Ranking substitutions in a minibinder against a Shewanella receiver domain

The target is a response regulator receiver domain protein from Shewanella.

Target sequence: MIADDDPISRRVNKDIFSSFGFDVDLVVNGREAIERFKTSIQENVPYALICLDMVMPFFDGTYALNEIRHIEANANDTDKAPIPIAMMTSKEGKRNRSSILSKRSLCHAYLFKPLSIDVIDELLIKLKLQEQT

Starting binder sequence: SDRERILRAIFFMKDFRPFVEEMIAKGEISKEQLLSLIERFNKLYESYKNLNVSEEDRREFVRQHEKIIKVFEEGIALQ

All structures and binding effects here are computed rather than measured, so they may be mistaken.

Candidate 1. Does changing phenylalanine 16 to arginine give a better binder than the parent, the best design so far? Result: no, it is predicted to be far poorer. In the starting design, Phe16 on the binder's first helix rests against target Arg11 and Val12. With arginine there, no reliable bound arrangement emerges, plausibly because a hydrophobic ring gives way to a positive charge beside another. The starting design remains the parent.

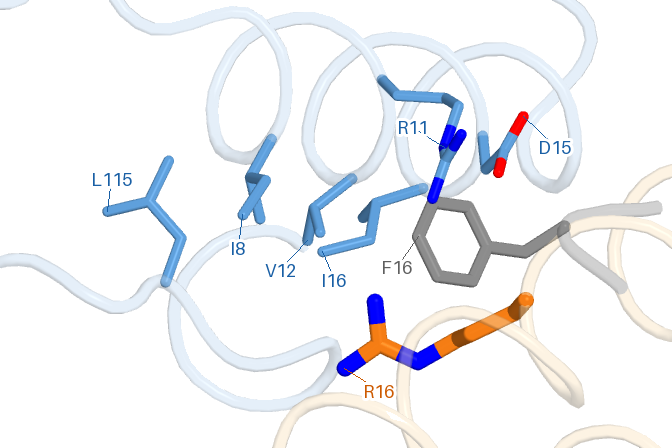
Phenylalanine 16 to arginine, with the old side chain gray, the new one orange and target residues, including Arg11 and Val12, blue. Throughout, dashed lines are the polar contacts of just the one model drawn; some don't hold up in repeat predictions, and the text doesn't count them.

Candidate 2. Is arginine 40 to tyrosine favourable or unfavourable for binding? Result: favourable, by prediction. On the second helix, both residues touch target Pro114 and hydrogen-bond to the backbone of target Leu115, but tyrosine trades packing against target Val12 for packing against Leu115. Its ring may fit this loop better than a flexible, charged chain does. Tyr40 is carried forward.

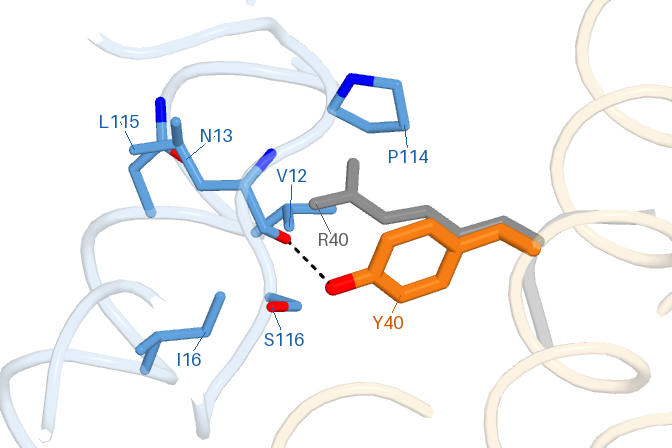
Arginine 40 to tyrosine, beside target Val12, Pro114 and Leu115.

Candidate 3. Suppose we change phenylalanine 19 to lysine: would the binder become poorer? Result: yes, the prediction is far poorer. Phe19, on the first helix, covers target Ile8 and Arg11, whereas the lysine version cannot be placed on the target with confidence. Lost hydrophobic cover and repulsion from Arg11 are likely causes. Phe19 stays.

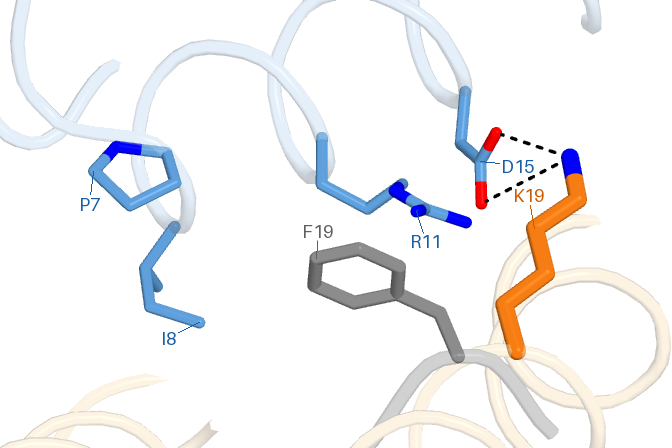
Phenylalanine 19 to lysine, near target Ile8 and Arg11.

Candidate 4. Would phenylalanine 11 to lysine hurt how the binder sticks? Result: no, it is expected to help greatly. Either side chain at this first-helix position lies against target Ser19. The gains appear nearby, where binder Asp15 now packs against the target's Asp15 and the backbone of binder Phe16 hydrogen-bonds to that same residue. Lysine perhaps suits this polar spot and lets the helix settle. Lys11 joins the parent.

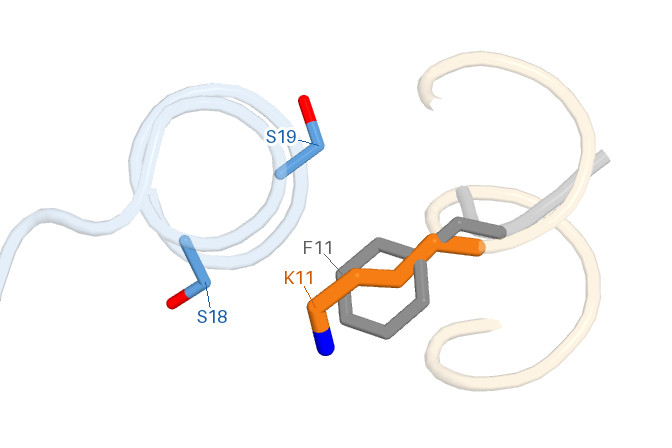
Phenylalanine 11 to lysine, beside target Ser18 and Ser19.

Candidate 5. Is the binder improved by alanine 9 to threonine? Result: it appears not; predicted binding worsens sharply. Both residues only graze target Ile117 from the first helix, though packing between the two Asp15 residues is lost. These contacts hardly explain so large a drop, but a branched side chain may disturb the helix. Ala9 is kept.

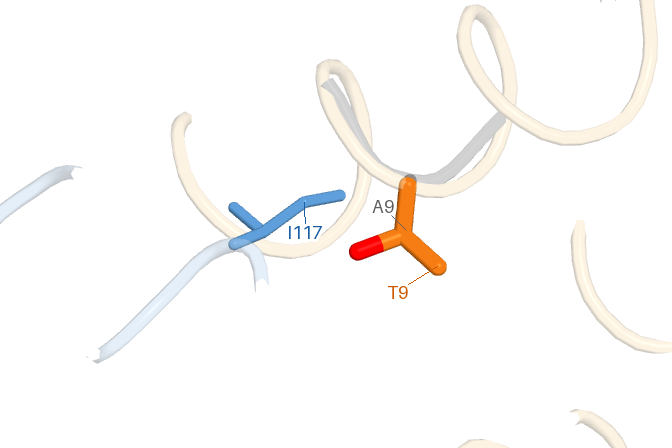
Alanine 9 to threonine, near target Ile117.

Candidate 6. Is the arginine 8 to leucine version a better binder than the parent? Result: no, it is modelled as poorer. From the first helix, Arg8 lies against target Ser19, Phe20 and Ile117 and hydrogen-bonds to target Gln130. Leucine retains only the Ser19 and Phe20 contacts, and binder Asp15 loses a backbone hydrogen bond to target Arg11. Arginine's length and polar tip both seem useful, and it stays.

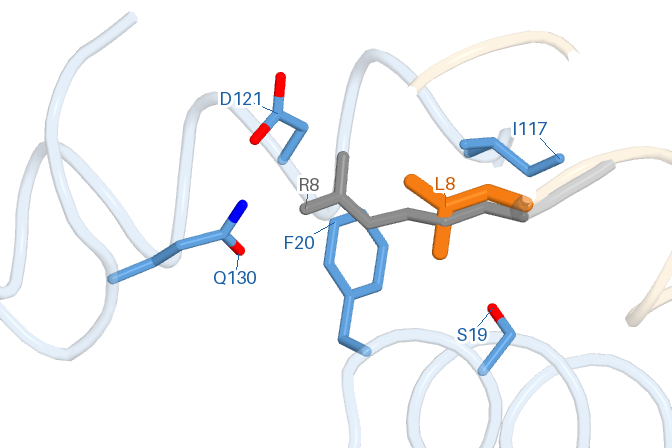
Arginine 8 to leucine, among target Ser19, Phe20, Ile117 and Gln130.

Candidate 7. Should we call phenylalanine 16 to asparagine favourable or unfavourable? Result: unfavourable for computed binding. Asparagine keeps the backbone hydrogen bond to target Asp15 and adds another through its side chain, but gives up the ring's packing against target Arg11 and Val12. Binder Tyr40 picks up contact with Val12, yet these gains apparently cannot replace the hydrophobic ring. The parent is unchanged.

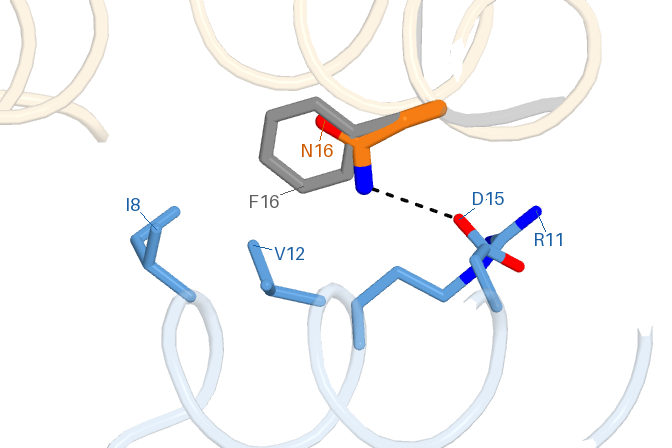
Phenylalanine 16 to asparagine, with target Arg11, Val12 and Asp15.

Candidate 8. Suppose arginine 5 to asparagine were present: would binding suffer? Result: no, it is predicted to be about as good as before. This first-helix position exchanges a salt bridge with target Asp118 for a hydrogen bond to target Asp121. One polar contact with this acidic patch seems able to stand in for another. With no clear gain, the parent keeps Arg5.

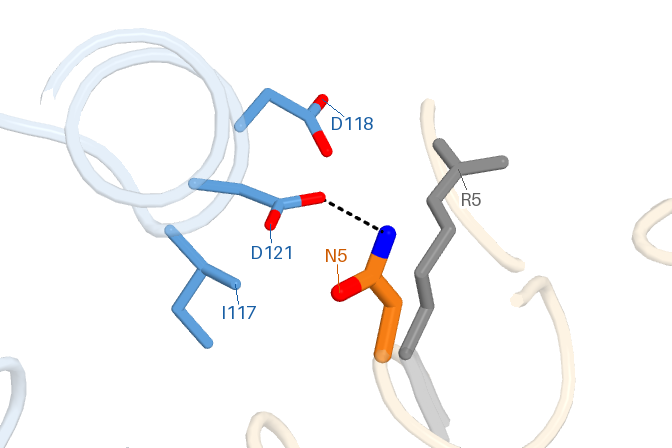
Arginine 5 to asparagine, near target Asp118 and Asp121.

Candidate 9. Would arginine 8 to histidine weaken the binder's hold? Result: yes, it is predicted to hurt badly. Histidine still meets target Ser19 and hydrogen-bonds to target Asp15, but loses target Phe20, Ile117 and Gln130. The binder shifts: its Gln33 and Tyr40 gain contacts, while its Arg5 loses the salt bridge and its Phe12 leaves target Ile16 and Ile117. As with leucine, a shorter side chain seems unable to span this site. Arg8 remains.

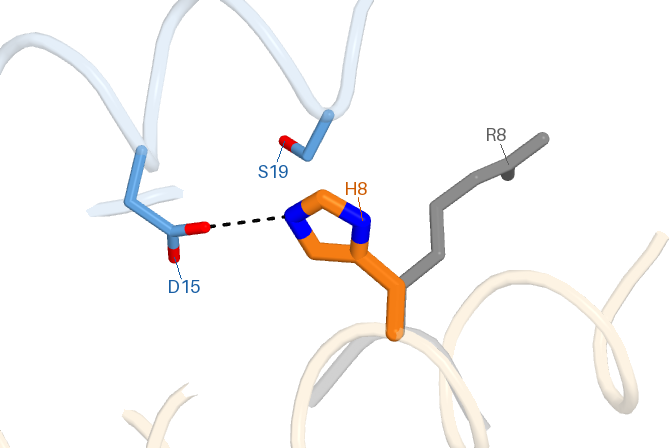
Arginine 8 to histidine, with the parent laid onto the new pose beside target Asp15 and Ser19.

Candidate 10. Does phenylalanine 16 to histidine improve the binder? Result: apparently not; modelled binding is much worse. Histidine still lies against target Arg11 and Val12 and hydrogen-bonds to target Asp15, but binder Asp15 loses its backbone bond to Arg11 and its packing against the target's Asp15. All three replacements for Phe16 are more polar, which suggests that hydrophobic character matters beyond simply making contact. Phenylalanine is retained.

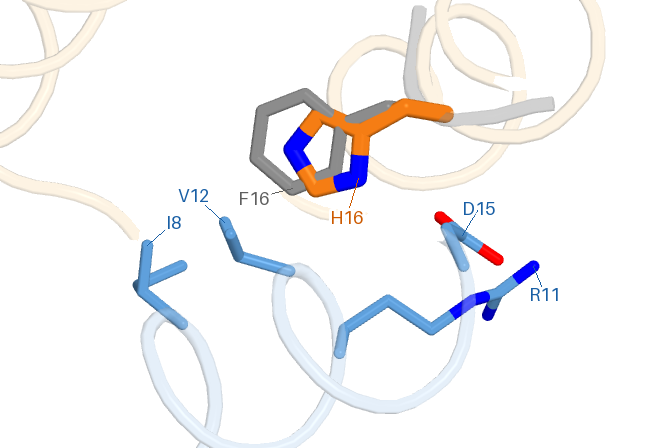
Phenylalanine 16 to histidine, beside target Arg11, Val12 and Asp15.

Candidate 11. Does the alanine 9 to isoleucine version outdo the parent? Result: no, it is expected to bind far more poorly. Isoleucine makes fuller contact with target Ile117 than alanine does, yet the two Asp15 residues again lose their packing. Isoleucine and threonine both branch next to the backbone, so bulk or shape is a likelier problem than polarity. Alanine stays.

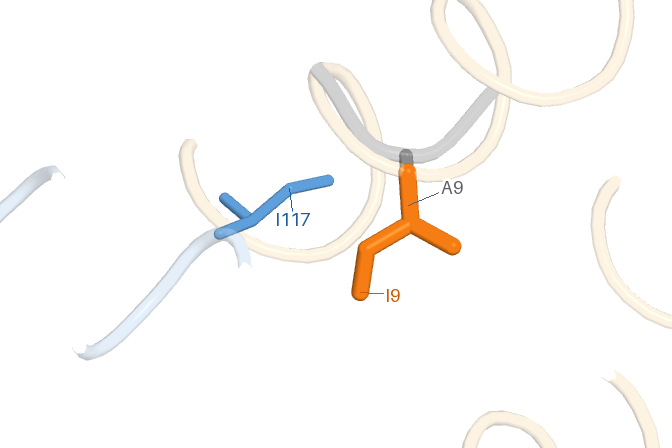
Alanine 9 to isoleucine, next to target Ile117.

Candidate 12. Is phenylalanine 12 to arginine favourable or unfavourable? Result: strongly unfavourable, by prediction. Phe12 reaches from the first helix to target Val12, Asp15, Ile16 and Ile117, and the arginine version yields no trustworthy complex. Burying a charge in this mostly hydrophobic patch probably costs too much, even with an aspartate nearby. The substitution is dropped.

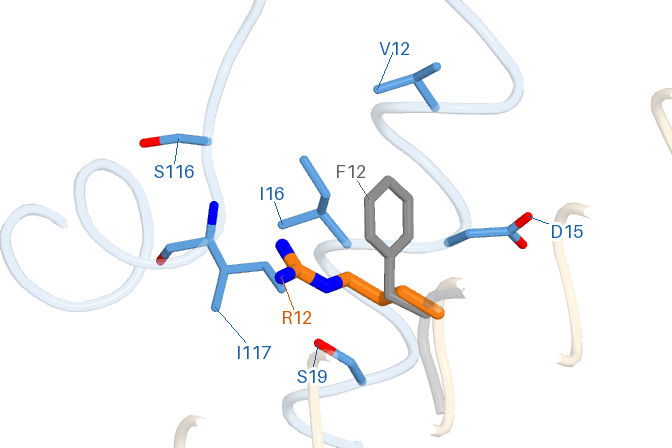
Phenylalanine 12 to arginine, laid onto the parent's pose among target Val12, Asp15, Ile16 and Ile117.

Candidate 13. If we change phenylalanine 19 to arginine, do we get a poorer binder? Result: yes, a far poorer one in the prediction. Arginine forms a salt bridge with target Asp15, but leaves target Ile8 and brings its charge against target Arg11. Binder Asp15 also loses contacts. As with lysine, a positive charge seems a poor exchange for the ring, so Phe19 remains.

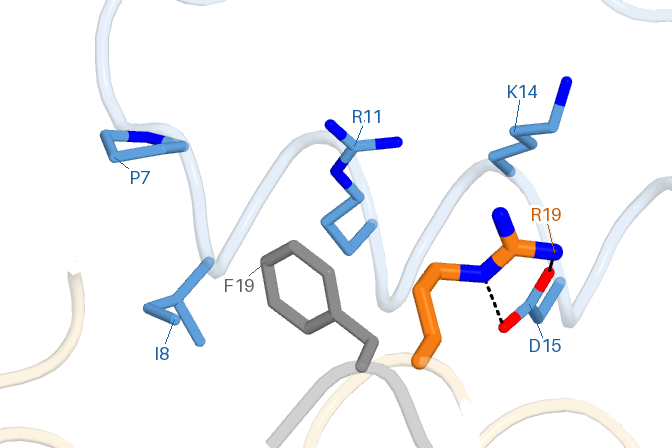
Phenylalanine 19 to arginine, with target Ile8, Arg11 and Asp15.

Candidate 14. Would phenylalanine 72 to leucine hurt binding? Result: no, the prediction shows no real effect. Neither residue makes lasting contact with the target from this third-helix position. Target Asp15 loses its packing with binder Asp15 and its bond to the backbone of binder Phe16, which cautions us against explaining earlier outcomes by those contacts alone. The parent keeps Phe72.

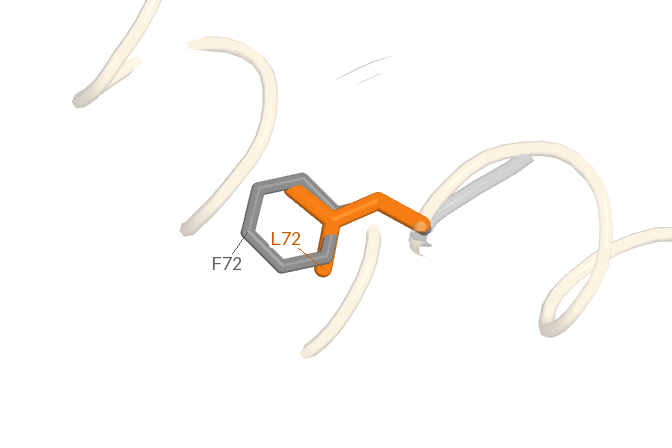
Phenylalanine 72 to leucine, with no target residue near enough to draw.

Candidate 15. Is the binder improved by leucine 44 to phenylalanine? Result: it appears not; computed binding worsens. Leu44, on the second helix, only brushes target Ile117. Phenylalanine packs against it, but binder Tyr48 loses its packing against target Asp118. The larger ring may gain its contact at a neighbour's expense. Leu44 is kept.

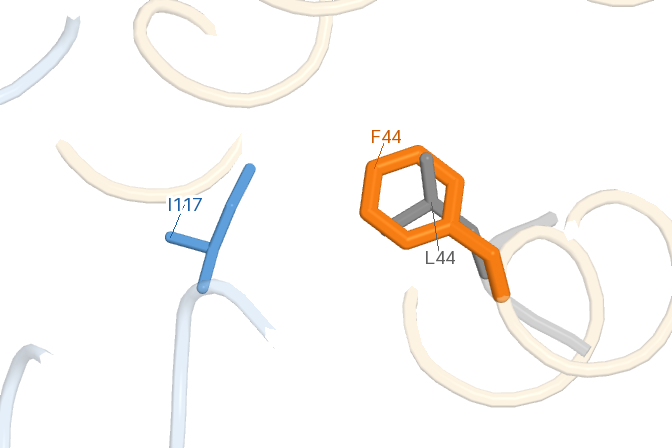
Leucine 44 to phenylalanine, near target Ile117.

Candidate 16. Is the glutamate 4 to leucine version a better binder than the parent? Result: yes, it is predicted to be better. Near the start of the first helix, Glu4 scarcely reaches target Thr133, whereas leucine settles against it. Binder Arg8 also gains a salt bridge with target Asp121, perhaps because removing a nearby negative charge frees it to pair with the target. Leu4 is carried forward.

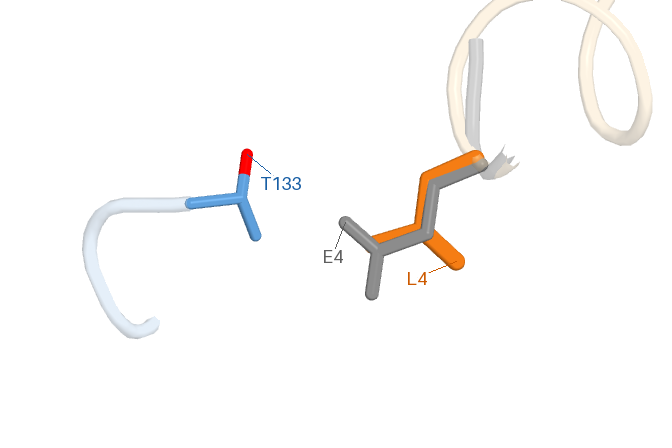
Glutamate 4 to leucine, beside target Thr133.

The best design overall is candidate 16, which combines arginine 40 to tyrosine, phenylalanine 11 to lysine and glutamate 4 to leucine. It is predicted to bind far better than the start, and its interface is modelled with confidence.

Final binder sequence: SDRLRILRAIKFMKDFRPFVEEMIAKGEISKEQLLSLIEYFNKLYESYKNLNVSEEDRREFVRQHEKIIKVFEEGIALQ

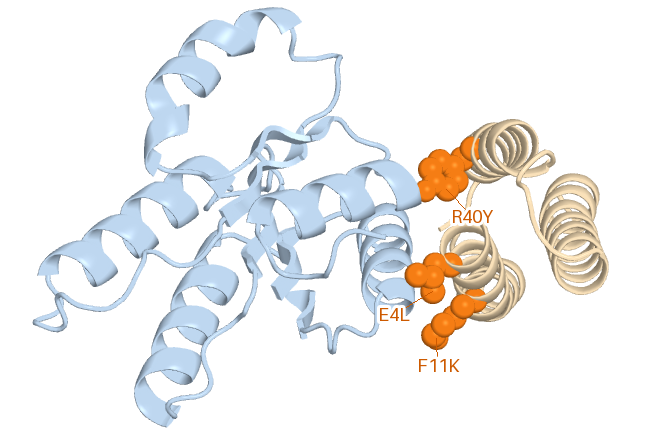
The whole final complex, with the target pale blue, the binder pale orange and the side chains that differ from the start as orange spheres.

What, then, does this target want from a binder? The predictions favour a row of phenylalanines at binder positions 12, 16 and 19, covering target Ile8, Arg11, Val12, Ile16 and Ile117. They also favour a long arginine at 8, reaching target Phe20, Asp121 and Gln130, and a small alanine at 9. Around this core, they prefer tyrosine at 40 against the target's Pro114 and Leu115 loop, lysine over phenylalanine at 11 beside target Ser19, and leucine at 4 against target Thr133. Binder position 5 accepts either arginine or asparagine. Binder Met23, Ile29 and Leu37 also meet target Ile8, and binder Tyr48 meets target Asp118, though no candidate substitutes them.

The predictions argue against polar or charged replacements for the three central rings, shorter side chains at 8, branched ones at 9 and a bulkier ring at 44. In these models, an added hydrogen bond or salt bridge does not make up for losing a central hydrophobic ring.